# Reading a Binder Interface on a Bacteroidota Response Regulator, One Substitution at a Time

The target is a response regulator from Bacteroidota, a member of the family that receives the signal in bacterial two-component systems. The site poses a mixed chemical problem. One target helix offers a greasy strip (I14, Y17, M18, I22) edged with charge: K13, K21 and K25 are positive, D15 negative. Around it lie loops that are mostly polar, including N64, Q67, S69, S95, S96, H98 and K117, with M65, P66 and P118 as nonpolar patches. A binder has to cover the grease without stranding the charges.

Target sequence: MNYKRVLVIDDAKIDRYMAEKIMKKYDFTDTVVMVESAMDGLELLEACLENPGSLPELIFLDINMPQMSGFDFLDEYARFPEHIKKKCIIIMLSSSIHPEDKYRAMESPYVYKFLSKPLNADKLQEVSQII

The binder is a 70-residue minibinder with three helices. In the starting model, helix 1 lies along the target helix and the P118 loop, helix 2 meets the loop around M65, and helix 3 covers the target helix from K13 to K21.

Starting binder, the first baseline: SARREQERKDRLLARIMRLYRPFLARRDPGRERRARAGRRNGESPHAAATRPSPAERAGQERLVRMLAQV

Folding the sequences together gives this model.
Amino acid sequence: MNYKRVLVIDDAKIDRYMAEKIMKKYDFTDTVVMVESAMDGLELLEACLENPGSLPELIFLDINMPQMSGFDFLDEYARFPEHIKKKCIIIMLSSSIHPEDKYRAMESPYVYKFLSKPLNADKLQEVSQII
Amino acid sequence: SARREQERKDRLLARIMRLYRPFLARRDPGRERRARAGRRNGESPHAAATRPSPAERAGQERLVRMLAQV
Repeated sequence: MNYKRVLVIDDAKIDRYMAEKIMKKYDFTDTVVMVESAMDGLELLEACLENPGSLPELIFLDINMPQMSGFDFLDEYARFPEHIKKKCIIIMLSSSIHPEDKYRAMESPYVYKFLSKPLNADKLQEVSQII
Repeated sequence: SARREQERKDRLLARIMRLYRPFLARRDPGRERRARAGRRNGESPHAAATRPSPAERAGQERLVRMLAQV
């Protein structure tokens, strides 16, 4: 297993559960935490401020979510303390095929990689090599 | 046996994946078109793109029910 705790931020139930089942199949992480909105993701990270050991090592972030998009999440994430932002690796995980979404995501200093859905063994291997 | 049960779950997940891939392809273009056409006041274009059609919702529900067995 490569990671201890991974956070999935995605409003689509099937997308969250597919990601979890694939990660479990390949022993990618000990724990998968799933939230259904960008706001819930921000709240989870805020709750970890006093205990950085509880932070997810990796965040899979969807773009197209109601009310607050993945890009809106990144704007709010930028306001977090640096010691938090240094501990979390953000991977955009999206069904979008538009090059402008990839370009915009990769302009963020917090996004390590842009991956298309679905996850698979090869994509998980690419992310495992970060550490 | 635990081995037979795991093999069953693996086969079911493979079958779900075969249904999920085309579902993603259909959903992505439709969500984008709706975002451009039906954006609500004050809503970001990407937030608007998340509204699934009835057919997309039904397909998603079927896949979730199948995935619960994995």

No laboratory measurements were made: the structures and the binding outcomes are all computational predictions.

## 1. Y20L, E32H, T50A, V70S

This mutant was predicted to bind much more weakly, so the starting design remained the baseline. Y20, in helix 1, had packed against the target's I14, D15, M18 and P118 and hydrogen-bonded to D15. E32 lay against H98, T50 in helix 2 touched N64, M65 and P66, and V70 at the tail met K21 through both packing and a backbone hydrogen bond. The model found no reliable placement for the mutant, so its new contacts cannot be read. One plausible contributor is that leucine has no hydroxyl with which to keep the D15 hydrogen bond.

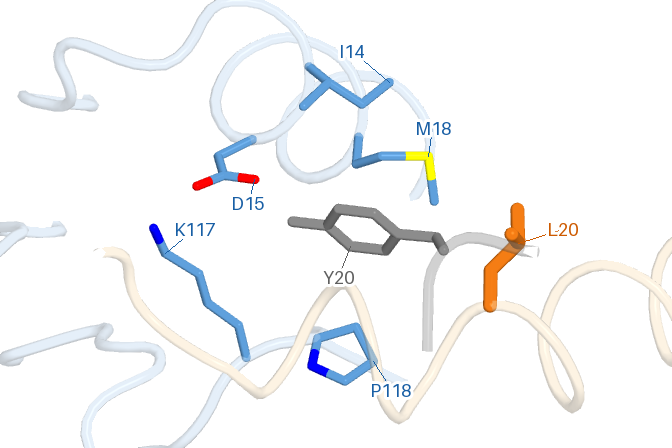
Y20L near target residues I14, D15, M18, K117 and P118, with the old side chain in gray, the new one in orange and the target in blue. Throughout, dashed lines are the polar contacts of just the one model drawn; only those that persist from model to model count as bonds in the text.

## 2. F23Y, Q60S

The modelled interface improved, and both substitutions were carried into the new baseline. In helix 1, F23 had only grazed the target's I14, whereas Y23 packed against it. In helix 3, the Q60 side chain had hydrogen-bonded to the backbone of K13 and I14; S60 kept only the packing on I14. Elsewhere L13 gained K25, I16 gained M18 and D28 gained a hydrogen bond to S95, while L24 lost P118. Tyrosine may suit position 23 because it pairs an aromatic ring with a polar hydroxyl at the edge of a greasy patch, but the two changes were not separated.

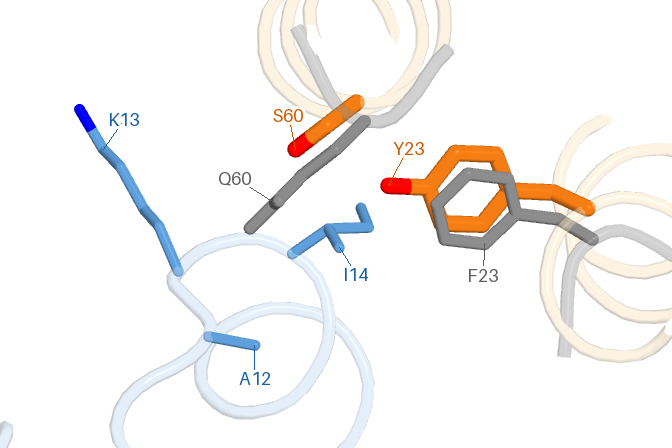
Q60S and F23Y beside target residues A12, K13 and I14.

## 3. R21Q, P22G

By the model, this mutant was about as likely to bind as the baseline, which was kept. Both positions are in helix 1. R21 had packed on the target's P118, and Q21 did the same; neither P22 nor G22 made a steady contact. Two contacts at other positions disappeared, L13 with I22 and V70 with K21. The level result is perhaps unsurprising, since the uncharged glutamine still covered P118.

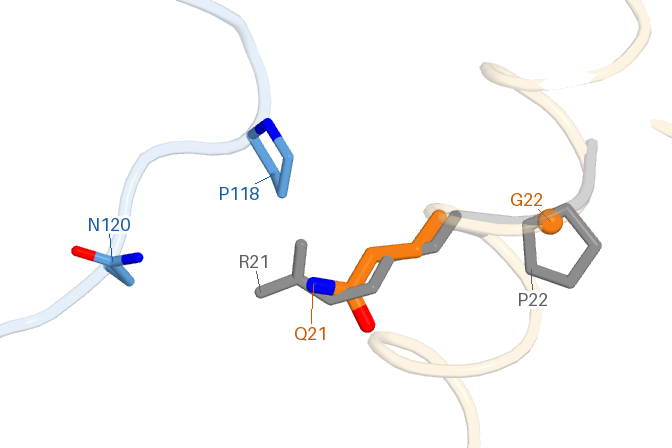
R21Q and P22G, with target residues P118 and N120.

## 4. L13Y, M17Q, Y20E

The modelled interface deteriorated badly, and the baseline stood. All three residues belong to helix 1 and face the target helix: L13 packed on I22 and K25, M17 on M18, I22 and P118, and Y20 on I14, D15, M18 and P118, with its hydrogen bond to D15. No dependable pose emerged for the mutant. Y20E probably hurt by setting a negative charge beside the negative D15, though the other two changes may share the blame.

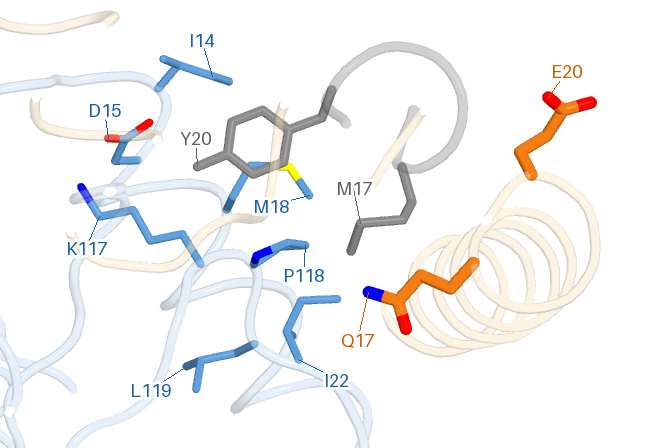
Y20E and M17Q, with target residues I14, D15, M18, I22, K117, P118 and L119.

## 5. D10E, R31Y, E32Q

Here too the predicted binding was far weaker, and nothing was carried forward. In helix 1 of the baseline, D10 formed a salt bridge with the target's K25, R31 formed one with D11, and E32 just reached H98. The mutant's placement was too uncertain to show what replaced them. The old contacts do not account for so large a drop: D10E keeps its charge, E32 was marginal, and the loss of R31's charge was never tested alone.

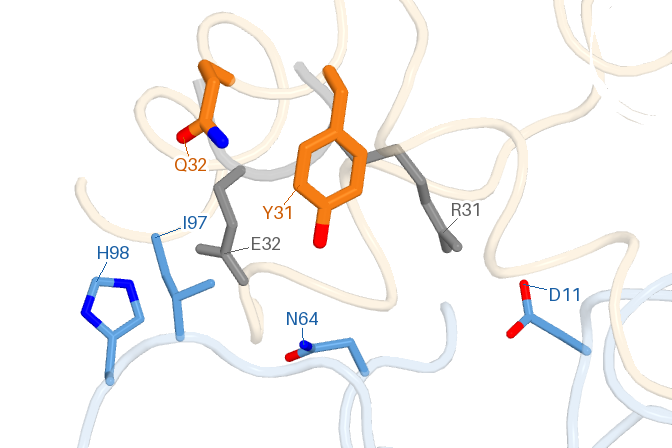
R31Y and E32Q, with target residues D11, N64, I97 and H98.

## 6. Y23F, H46Y, V64A, L67N

The mutant was much less likely to bind, by the model, and the baseline was unchanged. Y23 had packed on the target's I14. H46, in helix 2, touched I63, F71 and D101, hydrogen-bonded to D101, and shared a backbone-to-backbone hydrogen bond with M65. In helix 3, V64 covered K13, I14 and Y17, while L67 covered Y17, M18 and K21. None of the replacements could be placed with confidence. Polar asparagine is a doubtful substitute for leucine against Y17 and M18, which may be part of the loss.

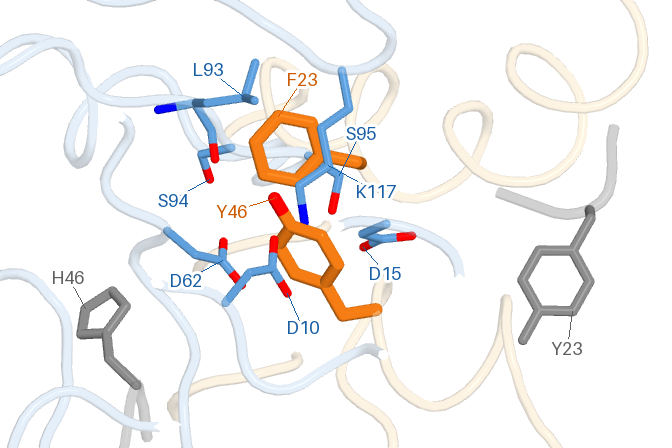
H46Y and Y23F, with target residues D10, D15, D62, L93, S94, S95 and K117.

## 7. I16P, M17I, R21L, L67H

Predicted binding fell sharply, leaving the baseline in place. I16 had packed on the target's M18, M17 on M18, I22 and P118, R21 on P118, and L67 on Y17, M18 and K21. The model could not position the mutant reliably. Proline is generally disfavored inside a helix, so I16P is one suspect, though helix 1 already contained P22 and P29, and three other substitutions came with it.

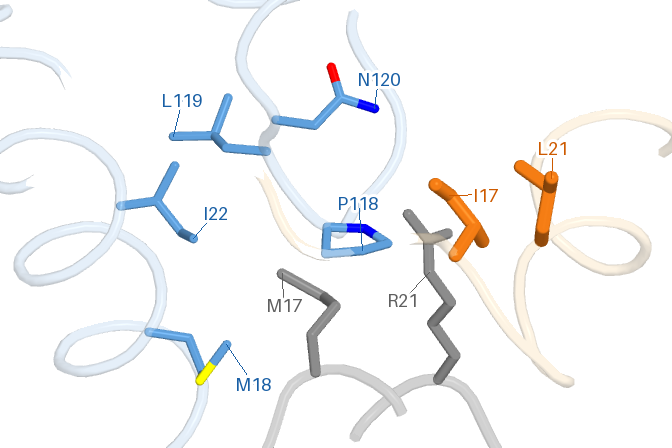
M17I and R21L, with target residues M18, I22, P118, L119 and N120.

## 8. I16L, M17Y, Y20F, L67S

The modelled interface was again far poorer, and the baseline held. I16L is a mild change at a residue touching the target's M18; M17Y puts a bulky ring where methionine had met M18, I22 and P118; L67S replaces a greasy contact with Y17, M18 and K21 by a small polar side chain. Y20F keeps the ring but removes the hydroxyl. With no trustworthy pose, the new contacts are unknown, but loss of the hydrogen bond to D15 may have contributed.

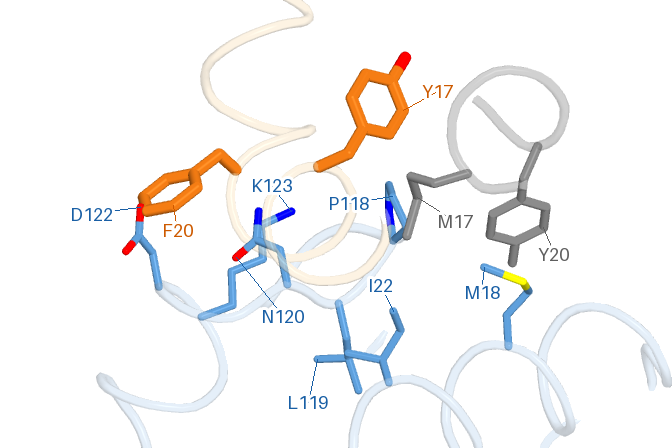
M17Y and Y20F, with target residues M18, I22, P118, L119, N120, D122 and K123.

## 9. Y23V, R27V

This pair was predicted to bind much more weakly, so neither substitution was kept. This time the pose could be read, and it had shifted. Y23 had packed on the target's I14; V23 held no steady contact. R27 had formed a salt bridge with D15, despite sitting near the like-charged K117; V27 packed on I97 instead. R21 lost P118, L24 lost K117 and D28 lost its hydrogen bond to S95, while V70 gained a backbone hydrogen bond to K21. A likely factor is that uncharged valine left D15 without its partner.

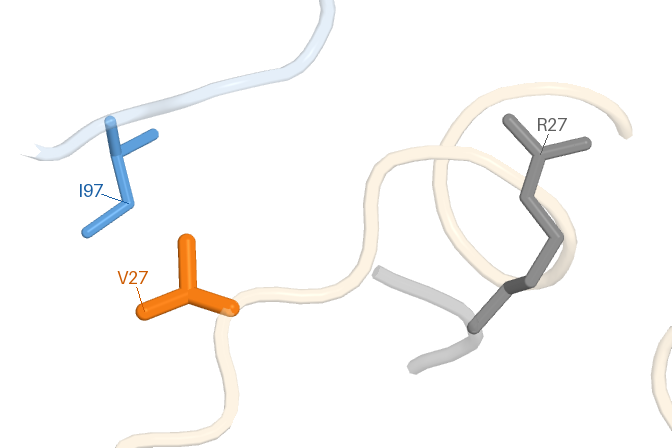
R27V near target residue I97, with the old binder laid onto the new pose.

## 10. L24F, D28E, R36Y

The modelled interface deteriorated greatly, and the baseline did not change. In helix 1, L24 had packed on the target's K117; F24 turned up against I14. D28 had hydrogen-bonded to S95, a contact that E28 did not keep, and position 36 made no steady contact either way. L13 lost I22 and K25, and R21 lost P118, against one gain, a backbone hydrogen bond from V70 to K21. The larger phenylalanine may have disturbed its neighbors, but the combination cannot prove it.

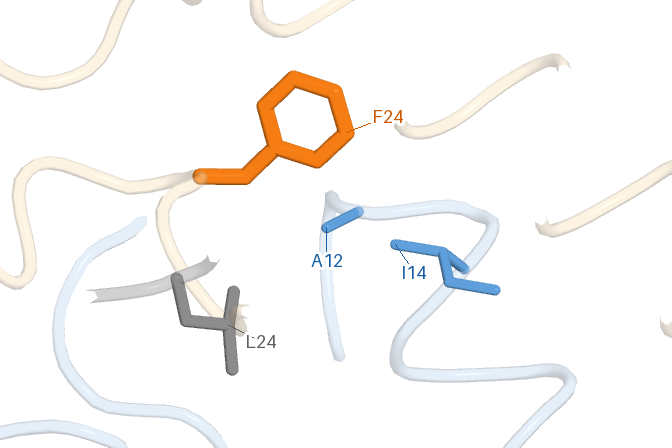
L24F near target residues A12 and I14, with the old binder laid onto the new pose.

## 11. A47T, V64F, L67K

By the model, binding became far less likely, and the baseline was retained. A47, in helix 2, had packed on the target's Q67 and shared a backbone-to-backbone hydrogen bond with it. V64 had covered K13, I14 and Y17, and L67 had covered Y17, M18 and K21. The mutant's pose was not dependable. L67K probably counted against it, since it brings a positive charge to a spot beside the positive K21.

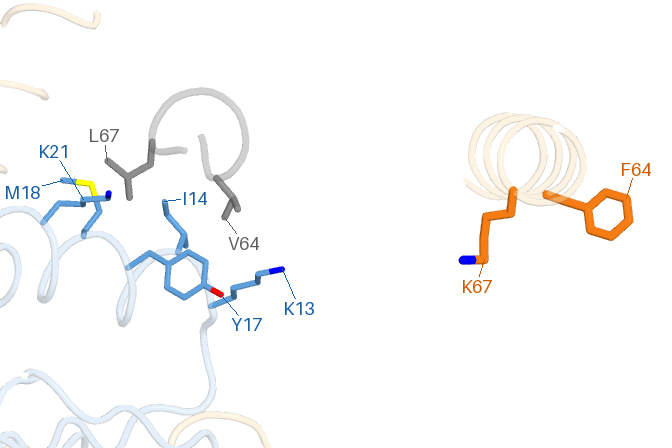
L67K and V64F, with target residues K13, I14, Y17, M18 and K21.

## 12. R21H, L24R, A47L

Predicted binding weakened severely, and all three substitutions were dropped. R21 had packed on the target's P118 and L24 on K117, but H21 and R24 held no steady contact. A47 had been paired with Q67; L47 packed on N64. The whole pose shifted, and L13 lost I22 and K25 while I16 lost M18. Repulsion between R24 and K117 is a reasonable guess at one cause.

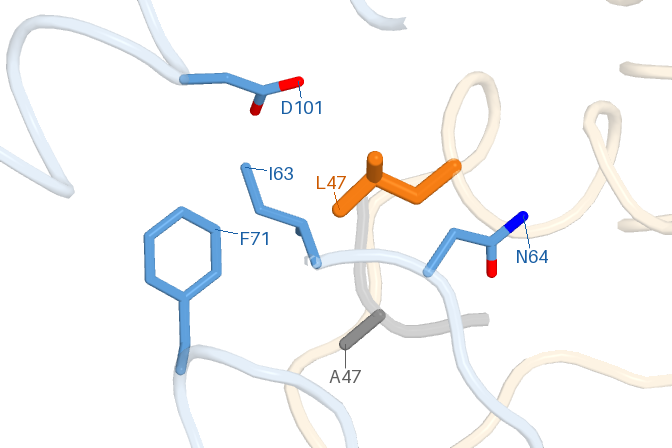
A47L near target residues I63, N64, F71 and D101, with the old binder laid onto the new pose.

## 13. A25V, P29R, R31Q, H46N

The mutant was predicted to bind more tightly, and all four substitutions entered the new baseline. Positions 25 and 29, in helix 1, made no steady contact before or after. R31 gave up its salt bridge with the target's D11, and Q31 merely skimmed N64 and S95. H46 had touched I63, F71 and D101; N46 kept a single link, from its side chain to the backbone of M65. L13 also lost K25, and D28 lost its hydrogen bond to S95. Direct contacts thus became fewer, and they do not explain the gain.

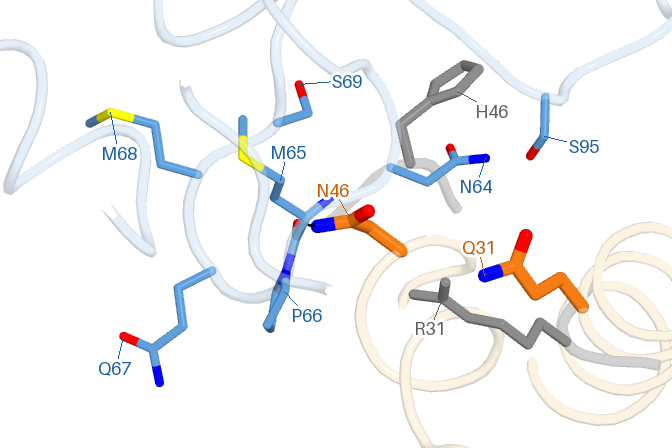
H46N and R31Q, with target residues N64, M65, P66, Q67, M68, S69 and S95.

## 14. D28S, R33A, N46H, V64L

The modelled interface was essentially level with the baseline, which was kept. D28 had packed on the target's S96; the S28 side chain hydrogen-bonded to the backbone of S95. Position 33 touched nothing steadily in either form. N46 had held the backbone of M65, while H46 hydrogen-bonded to N64 and packed on S69 and F71. L64 covered the same K13, I14 and Y17 as V64. L13 regained K25 and L24 regained P118. Valine and leucine are both nonpolar, which may be why that exchange changed so little at the interface.

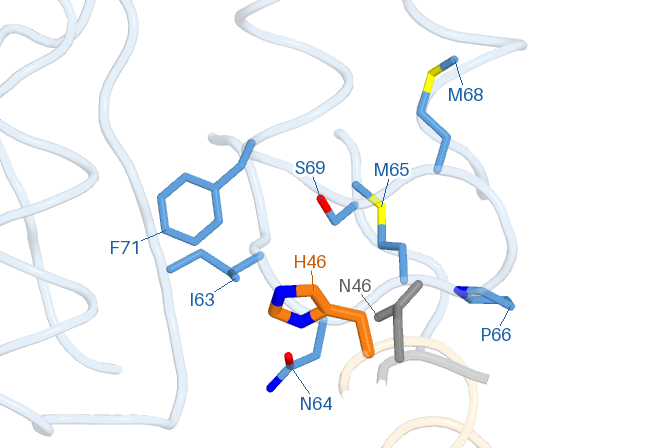
N46H, with target residues I63, N64, M65, P66, M68, S69 and F71.

## 15. R21Q, G38A, N46H

The modelled interface improved, and all three substitutions became part of the baseline. Q21 packed on the target's P118 just as R21 had. H46 kept the side-chain hydrogen bond to the backbone of M65 and added packing on S69. Position 38, near the end of helix 1, had no steady contact in either form, and I16 lost M18. Alanine generally favors a helix more than glycine does, so G38A may have steadied the binder itself, but no mutant tested it alone.

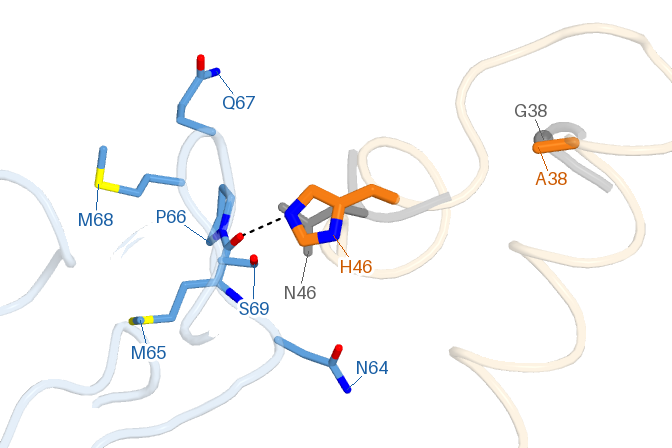
N46H and G38A, with target residues N64, M65, P66, Q67, M68 and S69.

## 16. M17A, Y20M, L67F

This mutant was predicted to bind far more weakly, and the baseline stood. M17 had packed on the target's M18, I22 and P118; A17 only brushed M18 and P118. M20 kept I14 and M18 but lost P118 and both contacts with D15, including the hydrogen bond. F67 held Y17, M18 and K21 and added I14, and L13 gained K21. Extra aromatic surface at 67 did not rescue the group; alanine's small size probably left the site around M17 underfilled.

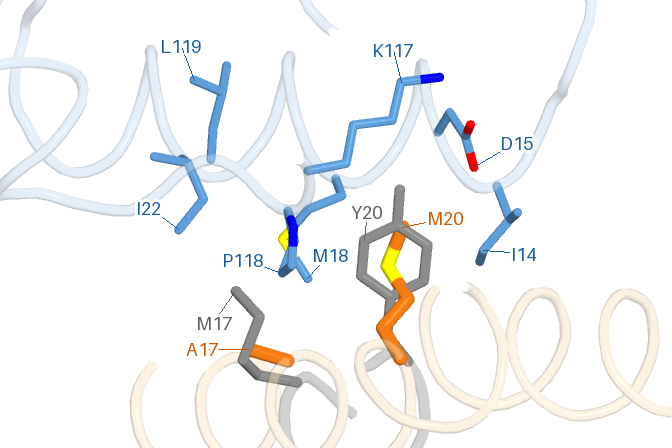
Y20M and M17A, with target residues I14, D15, M18, I22, K117, P118 and L119.

## The best design

The best design overall was the mutant carrying R21Q, G38A and N46H, predicted to bind far more tightly than the start. It differs from the start by R21Q, F23Y, A25V, P29R, R31Q, G38A and Q60S; position 46 returned to histidine.

Final sequence: SARREQERKDRLLARIMRLYQPYLVRRDRGQERRARAARRNGESPHAAATRPSPAERAGSERLVRMLAQV

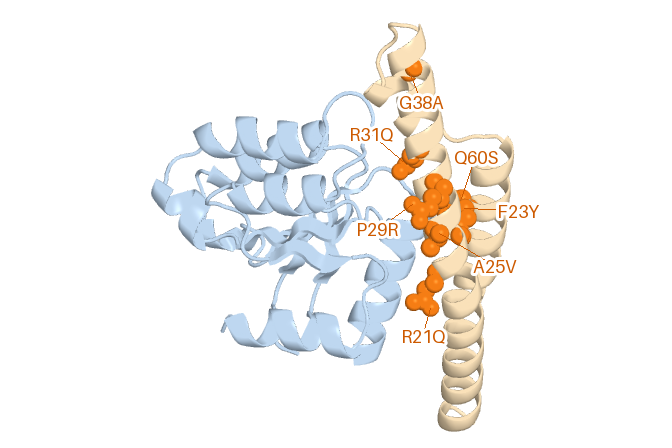
The whole final complex, with the target in pale blue, the binder in pale orange and the side chains that differ from the start as orange spheres.

## What this target wants from a binder

The predictions favor a greasy core with a few well-placed polar partners. Y20 is the clearest case: it packs on I14, M18 and P118 while hydrogen-bonding to D15, and leucine, glutamate, phenylalanine and methionine all appeared in much weaker mutants. M17 wants a flexible, nonpolar side chain of middling size; glutamine, isoleucine, tyrosine and alanine all accompanied large losses. At 67, leucine covers Y17, M18 and K21, and no polar, positive or aromatic replacement came through. Every one of these tests included other substitutions, so the pattern is suggestive, not proof.

Position 64 should stay nonpolar: valine serves, and leucine was tolerated. Tyrosine is favored at 23 over phenylalanine or valine, again from combined changes. At 21, arginine and glutamine both cover P118. At 46, histidine and asparagine can both reach the M65 loop. Charge should answer charge, as D10 does for K25 and R27 for D15.

What to avoid follows from the same chemistry: a negative side chain facing D15, or positive ones facing K21 or K117. Finally, some predicted gains came with changes at positions that never touch the target, so a contact list alone is an incomplete guide.